# A nanobody against a Mumia nuclear transport factor 2 family protein

The surface covered by the binder consists mostly of loops, including the C-terminal tail, together with neighbouring strands and the edge of a helix. It belongs to a nuclear transport factor 2 family protein from Mumia, possibly one domain of it.

Target: MTQSTATSYDTLLSDYLAFWNETDADLRATIAERTFAPGVTYVDPQAEVSGREALSELVGAVHQQLPGARFSPGDLVDGHHDVLRFTWNLGPEGAPDTIVGADVALLTPEGRMSHIVGFIDRAPRA

Starting nanobody: QVQLQESGGGLVQAGGSLRLSCAASGSDSGDYYMGWYRQAPGKQREFVAISREDGNTEAGSVKGRFTISRDNAKNTVYLQMNSLEPEDTAVYYCNVVDSFFFYWGQGTQVTVSA

All structures and binding changes here are computed predictions rather than laboratory measurements. Numbering is sequential along each chain, without an antibody scheme. Each step makes replacements in the binder and is compared with the incumbent, the best design so far, which stays unless a successor is named.

## 1. Val97Lys + Phe102Asp

In CDR3, Val97 rests against target Thr98 and Pro124, and Phe102 against target Gln65 and Leu66. Predicted affinity decreases, and the variant has no reliable placement. Charges probably suit this largely nonpolar patch poorly, although either replacement could be responsible.

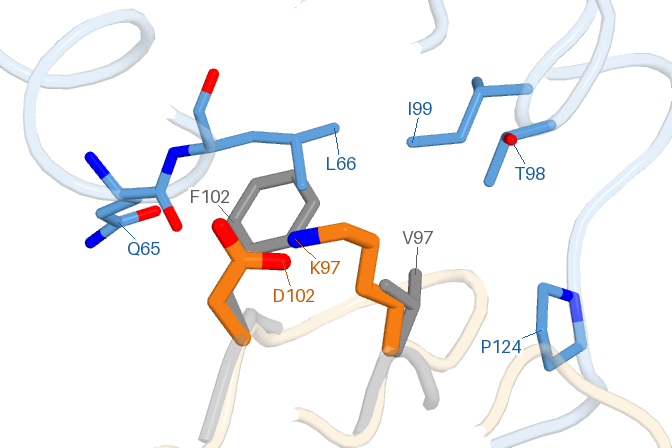
Val97Lys + Phe102Asp laid onto the earlier pose near target Leu66, Thr98 and Pro124, with old side chains gray, new ones orange and target residues blue. Each close-up shows one of several predicted models, with close polar atoms joined by dashes; the discussion ignores those that don't recur across predictions.

## 2. Tyr32Leu

Tyr32, in CDR1, has no consistent partner on the target. Leucine decreases predicted affinity and leaves the binding mode uncertain, which the contacts do not explain.

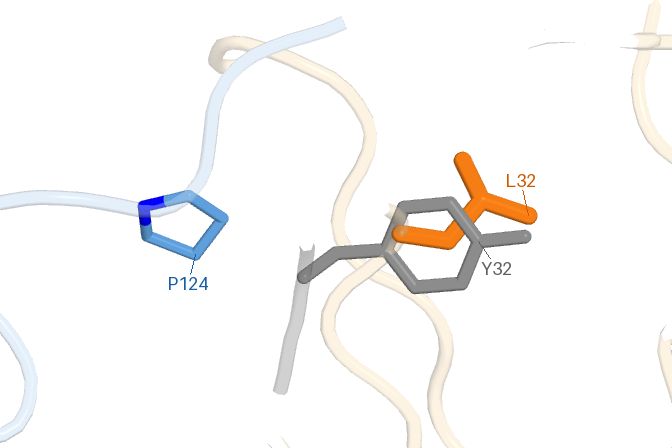
Tyr32Leu near target Pro124.

## 3. Val97Ile + Ser99Tyr + Phe100Leu

Within CDR3, Val97 contacts target Thr98 and Pro124, Ser99 grazes target Ile99 and the tail, and Phe100 lies against target Gln46, Ile99 and Ile120. Predicted affinity increases, making this variant the incumbent.

Ile97 and Leu100 keep their predecessors' partners, while Tyr99 meets target Ala123 and forms a backbone hydrogen bond with Pro124. A firmer hold on the tail may explain the gain, but no replacement is isolated.

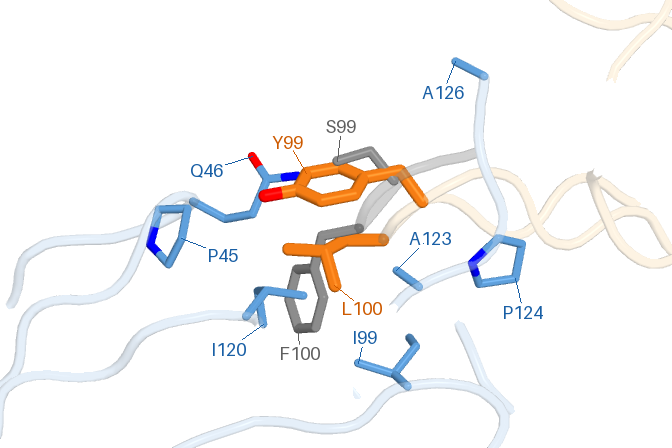
Phe100Leu and Ser99Tyr among target Gln46, Ile99, Ile120, Ala123 and Pro124.

## 4. Tyr32Gln + Ile97Asp

Tyr32 brushes target Pro124 and Arg125, while Ile97 sits on target Thr98 and Pro124. The result is a large decrease in predicted affinity, with no dependable pose. Burying a carboxylate at position 97 is a plausible cause, though Gln32 may contribute.

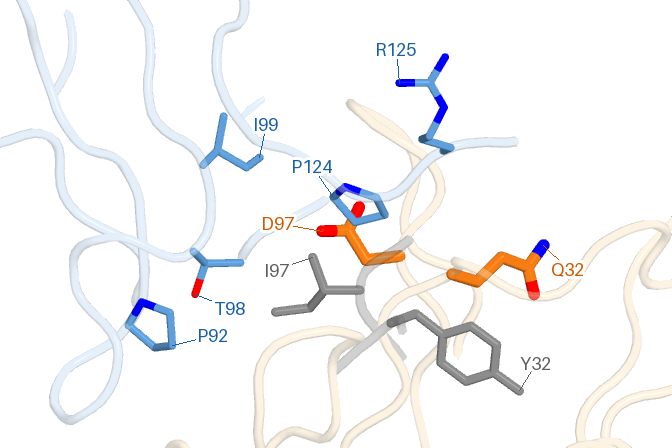
Ile97Asp + Tyr32Gln near target Thr98, Pro124 and Arg125.

## 5. Tyr99Glu + Phe102Tyr

Tyr99 engages target Ala123 and the Pro124 backbone, and Phe102 covers target Leu66 and Ile99. Predicted affinity decreases. Glu99 keeps the backbone bond but loses Ala123, while Tyr102 contacts target Gln65 and Leu66 without Ile99. Lost nonpolar packing may outweigh new contacts elsewhere with target Pro67 and Glu93.

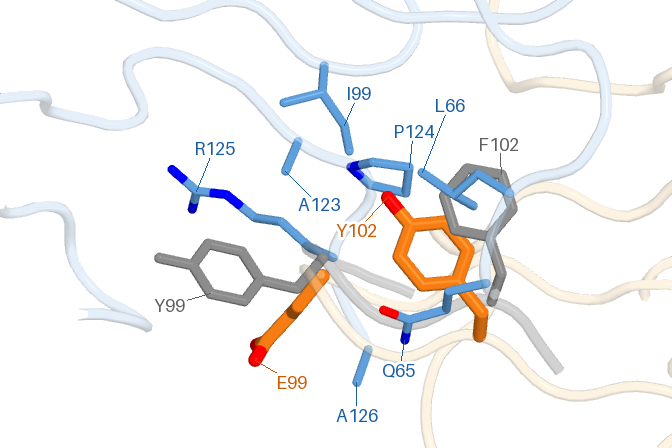
Tyr99Glu + Phe102Tyr with target Gln65, Leu66, Ile99, Ala123 and Pro124.

## 6. Tyr32Leu

In this incumbent, Tyr32 only skims target Pro124 and Arg125. Predicted affinity is essentially unchanged. Leu32 settles against target Arg125, and the contrast with step 2 suggests that its effect depends on the rest of the binder.

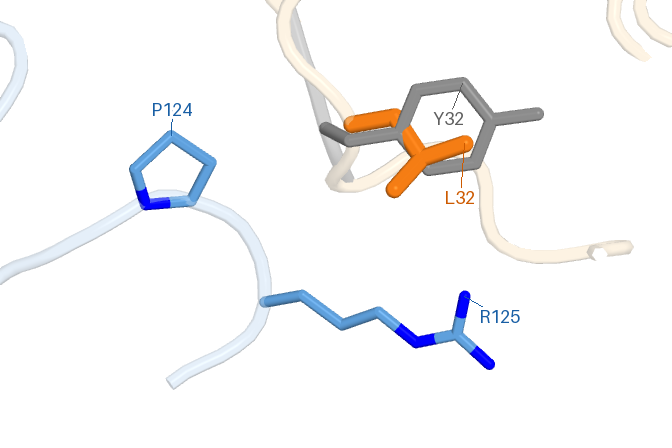
Tyr32Leu beside target Pro124 and Arg125.

## 7. Tyr33Ala

Tyr33 of CDR1 presses against target Thr98 and Pro124. With alanine, predicted affinity increases greatly, and the variant becomes the incumbent.

Ala33 retains Pro124, while its neighbours rearrange. Binder Arg52 reaches target Thr98, and binder Ile97 shifts from Thr98 to Leu66. In the framework, Arg45 gains target Pro67 and Phe47 loses target Gly94. The bulky ring probably obstructed a better fit, despite making contacts of its own.

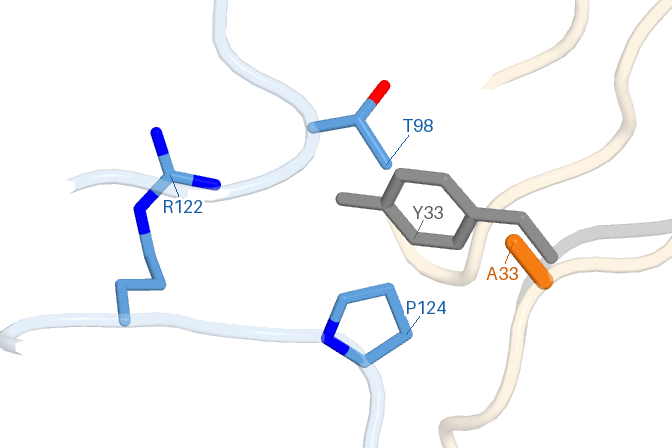
Tyr33Ala near target Thr98, Arg122 and Pro124.

## 8. Phe102Lys

Phe102 spans target Gln65, Leu66 and Ile99. Predicted affinity decreases sharply, and no convincing complex emerges. This single replacement suggests that the two aliphatic target residues need a hydrophobic cover, which a flexible, charged lysine supplies poorly.

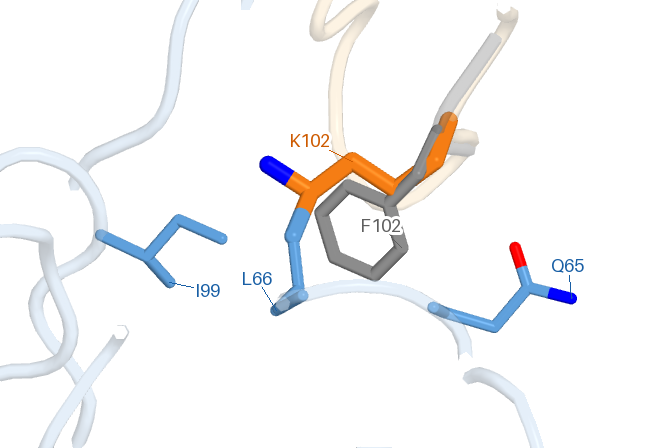
Phe102Lys near target Gln65, Leu66 and Ile99.

## 9. Arg52Leu + Phe101Met

Arg52, in CDR2, forms a salt bridge with target Asp97 and contacts Thr98, but lies near the like-charged target Arg122. Phe101 of CDR3 just reaches target Gln46. Predicted affinity holds about level.

Leu52 grazes target Thr98 and Pro124, and Met101 remains marginal. Relief from repulsion may offset the lost salt bridge.

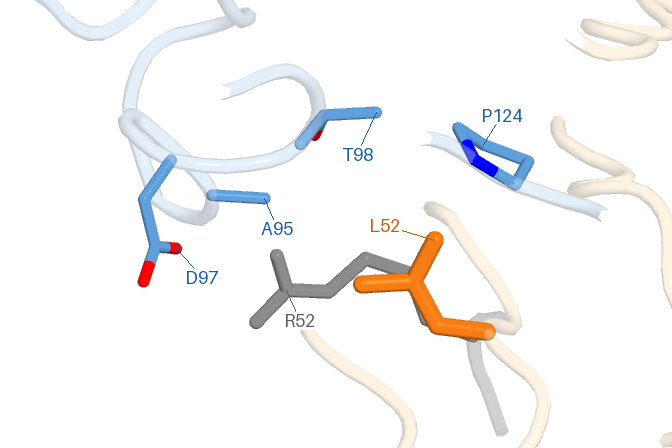
Arg52Leu near target Ala95, Asp97, Thr98 and Pro124.

## 10. Asp31Gly + Thr57Gly

Asp31 of CDR1 leans on target Arg125, while Thr57 of CDR2 contacts target Gly94 and hydrogen-bonds to its backbone. Predicted affinity increases, and both glycines pass into the new incumbent.

Gly31 forms a backbone hydrogen bond with target Arg125, whereas Gly57 hardly reaches Gly94. Target Arg122 now pairs with binder Asp54 and is no longer close to binder Arg52. Glycine's small size and flexibility may permit these adjustments, though the two contributions cannot be separated.

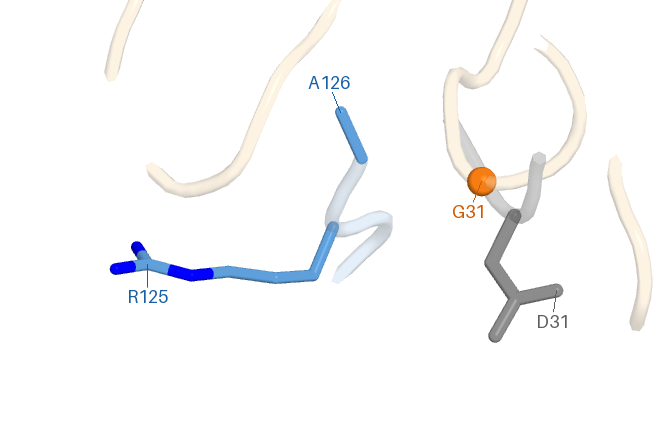
Asp31Gly beside target Arg125 and Ala126.

## 11. Ile97Glu

Ile97 bridges target Leu66 and Pro124. Glutamate decreases predicted affinity. It makes only glancing contacts, and binder Phe101 and Phe102 lose target Gln46 and Gln65, respectively. Consistent with steps 1 and 4, a charge here probably pays for shedding water without finding a partner.

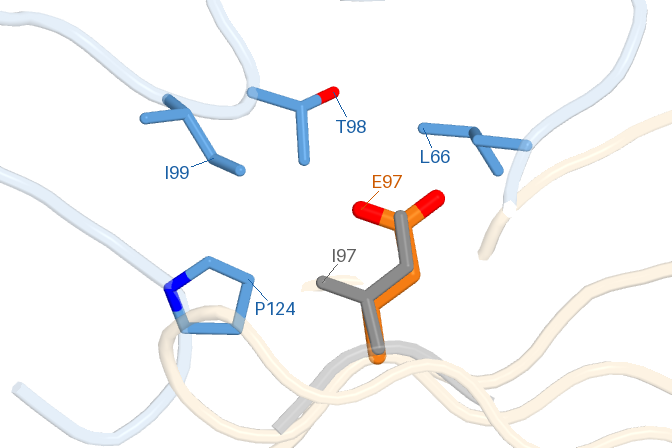
Ile97Glu among target Leu66, Thr98, Ile99 and Pro124.

## 12. Gly57Arg + Tyr99Phe

Gly57 skims target Gly94, while Tyr99 now lies against target Ile120 and Arg125 and bonds to the Pro124 backbone. A decrease in predicted affinity follows.

Arg57 takes target Ala95 from binder Arg52. Phe99 keeps the backbone bond and Ile120, trading Arg125 for target Pro45, Gln46 and Ala126. Target Arg122 loses its salt bridge and again lies near binder Arg52, so poorer charge pairing may be responsible.

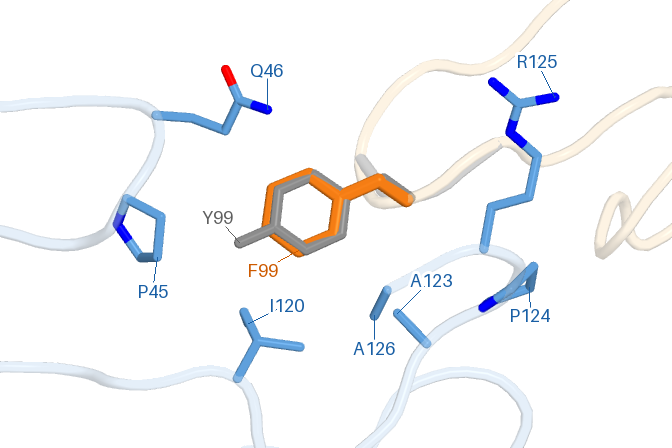
Tyr99Phe among target Pro45, Gln46, Ile120, Pro124 and Ala126.

## 13. Arg52His + Tyr99Val

Arg52 engages target Ala95, Asp97 and Thr98, and Tyr99 holds target Ile120, Pro124 and Arg125. Predicted affinity decreases steeply. His52 finds no steady partner, and Val99 keeps the tail but misses Ile120. Since step 9 tolerates losing the arginine, the shorter side chain at 99 may matter considerably.

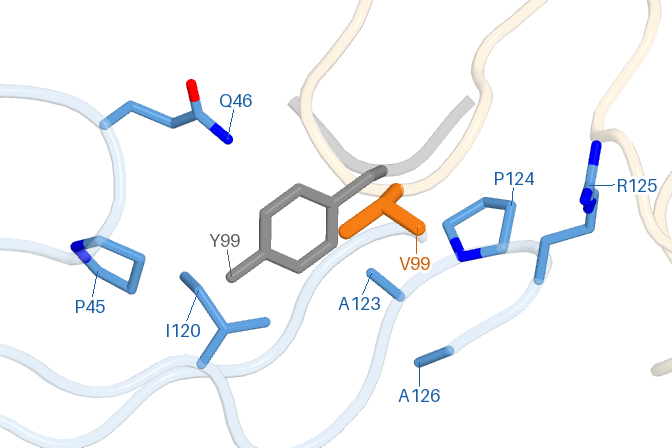
Tyr99Val near target Ile120, Pro124 and Arg125.

## 14. Asp98Ala + Phe102Leu

Asp98 of CDR3 hydrogen-bonds to the backbone of target Ala126, and Phe102 covers target Gln65, Leu66 and Ile99. Together the replacements decrease predicted affinity.

Ala98 touches Ala126 without the bond, and Leu102 falls short of target Ile99. Either loss could outweigh a new salt bridge between binder Glu53 and target Arg125.

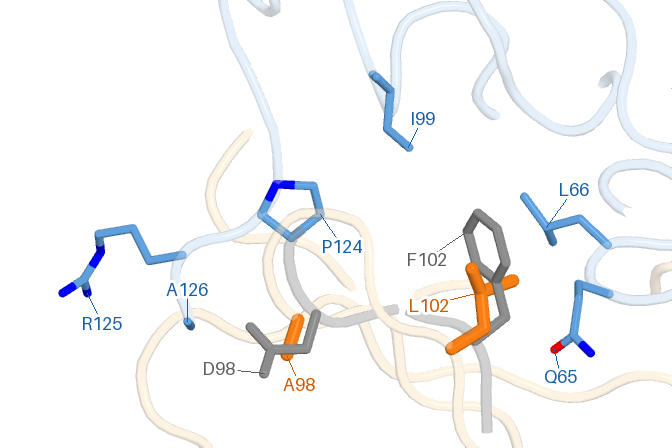
Phe102Leu + Asp98Ala with target Gln65, Leu66, Ile99 and Ala126.

## 15. Gly30Ser + Tyr32Leu + Met34Pro

Of these CDR1 residues, only Tyr32 has a steady partner, target Ala126. The decrease in predicted affinity is large. Ser30 and Leu32 merely brush the tail, and Pro34 makes no lasting contact. Proline restricts the backbone and lacks an amide hydrogen, so it may distort the base of the loop.

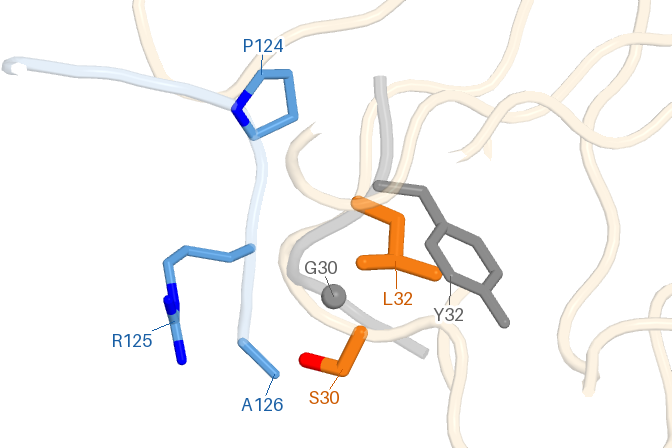
Tyr32Leu and Gly30Ser near target Pro124, Arg125 and Ala126.

## 16. Tyr32Leu

Tyr32, resting on target Ala126, is now replaced alone. Predicted affinity barely moves. Leu32 contacts target Arg125, which also gains hydrogen bonds from binder Ser27 and Asp28. These may balance contacts lost by binder Phe101 and Trp104.

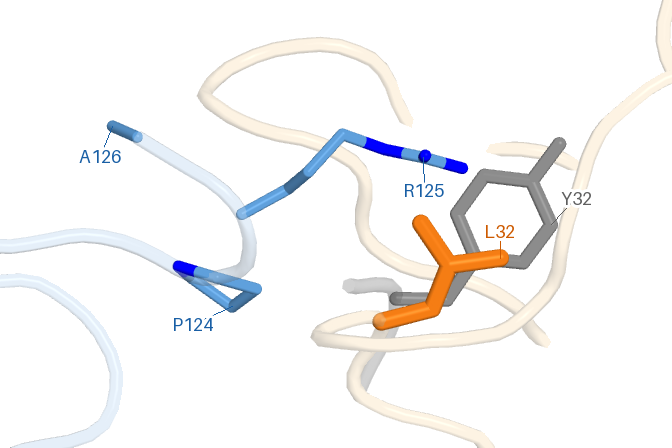
Tyr32Leu beside target Pro124, Arg125 and Ala126.

## 17. Gly30Ser

Gly30 has no regular contact with the target. Serine leaves predicted affinity about the same and likewise finds no partner. With two of its replacements harmless individually, step 15 points to Met34Pro, although a combined effect remains possible.

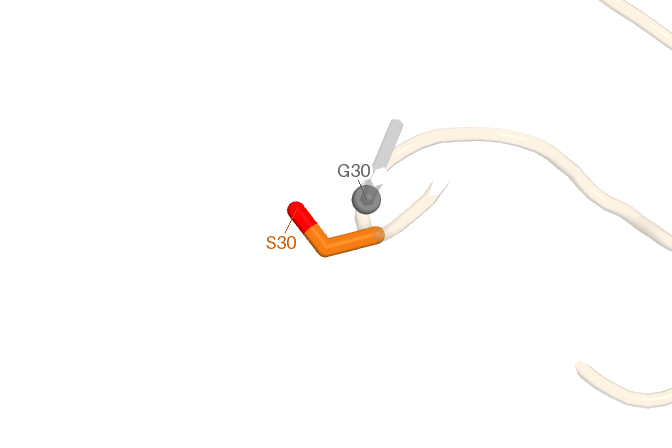
Gly30Ser, with no target residue close enough to be drawn.

## 18. Ile97Val + Tyr99Glu + Leu100Tyr

Ile97 contacts target Leu66 and Pro124, Tyr99 holds target Ile120 and the tail, and Leu100 meets target Gln46, Ile99 and Ile120. Predicted affinity decreases greatly.

Val97 contacts target Ile99 instead. Glu99 keeps Ile120 and the backbone bond but loses Arg125, while Tyr100 leaves both target isoleucines for Pro45 and Gln46. New hydrogen bonds to target Gln46 apparently cannot compensate for the disrupted hydrophobic packing.

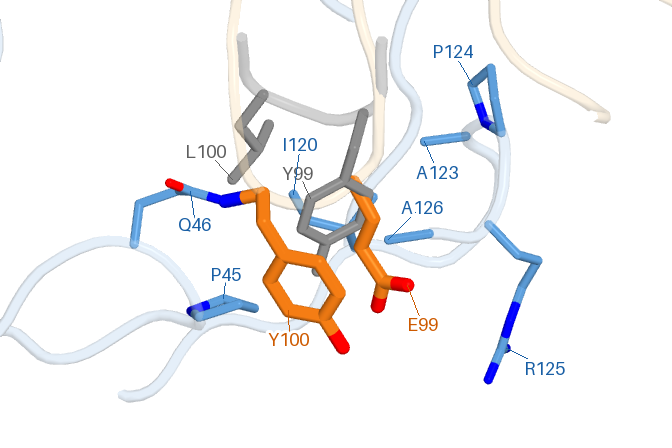
Tyr99Glu and Leu100Tyr among target Pro45, Gln46, Ile120, Pro124 and Arg125.

## The resulting design and its interface

The best design is the incumbent from step 10, carrying Asp31Gly + Tyr33Ala + Thr57Gly + Val97Ile + Ser99Tyr + Phe100Leu. Its interface is confidently modelled, and its predicted affinity is far above that of the starting nanobody.

Final nanobody: QVQLQESGGGLVQAGGSLRLSCAASGSDSGGYAMGWYRQAPGKQREFVAISREDGNGEAGSVKGRFTISRDNAKNTVYLQMNSLEPEDTAVYYCNVIDYLFFYWGQGTQVTVSA

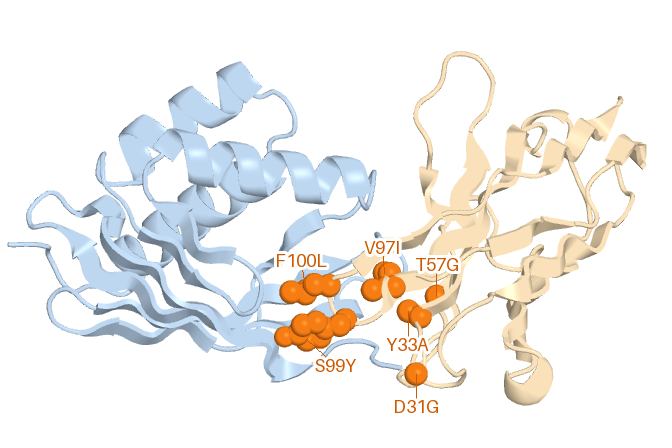
The final complex, with the target pale blue, the binder pale orange and side chains that differ from the start as orange spheres.

The predictions favor a hydrophobic CDR3 over target Leu66, Ile99, Ile120 and Pro124. That means aliphatic side chains at binder positions 97 and 100, tyrosine at 99 and phenylalanine at 102, with framework Trp104 covering target Leu66 and Pro67.

They also favor room for the target's tail. Alanine at binder position 33 is the clearest single gain, and glycines at 31 and 57 help as a pair. Binder Gly31, Asp98 and Tyr99 hydrogen-bond to the tail's backbone, while binder Arg52 and Asp54 pair with target Asp97 and Arg122, although the first of these salt bridges appears dispensable. Binder positions 30 and 32 tolerate serine and leucine in this design.

Above all, the predictions disfavor charges at binder positions 97 and 102 and a bulky ring at 33. On less direct evidence, they also disfavor glutamate or valine at 99, arginine at 57 and proline at 34.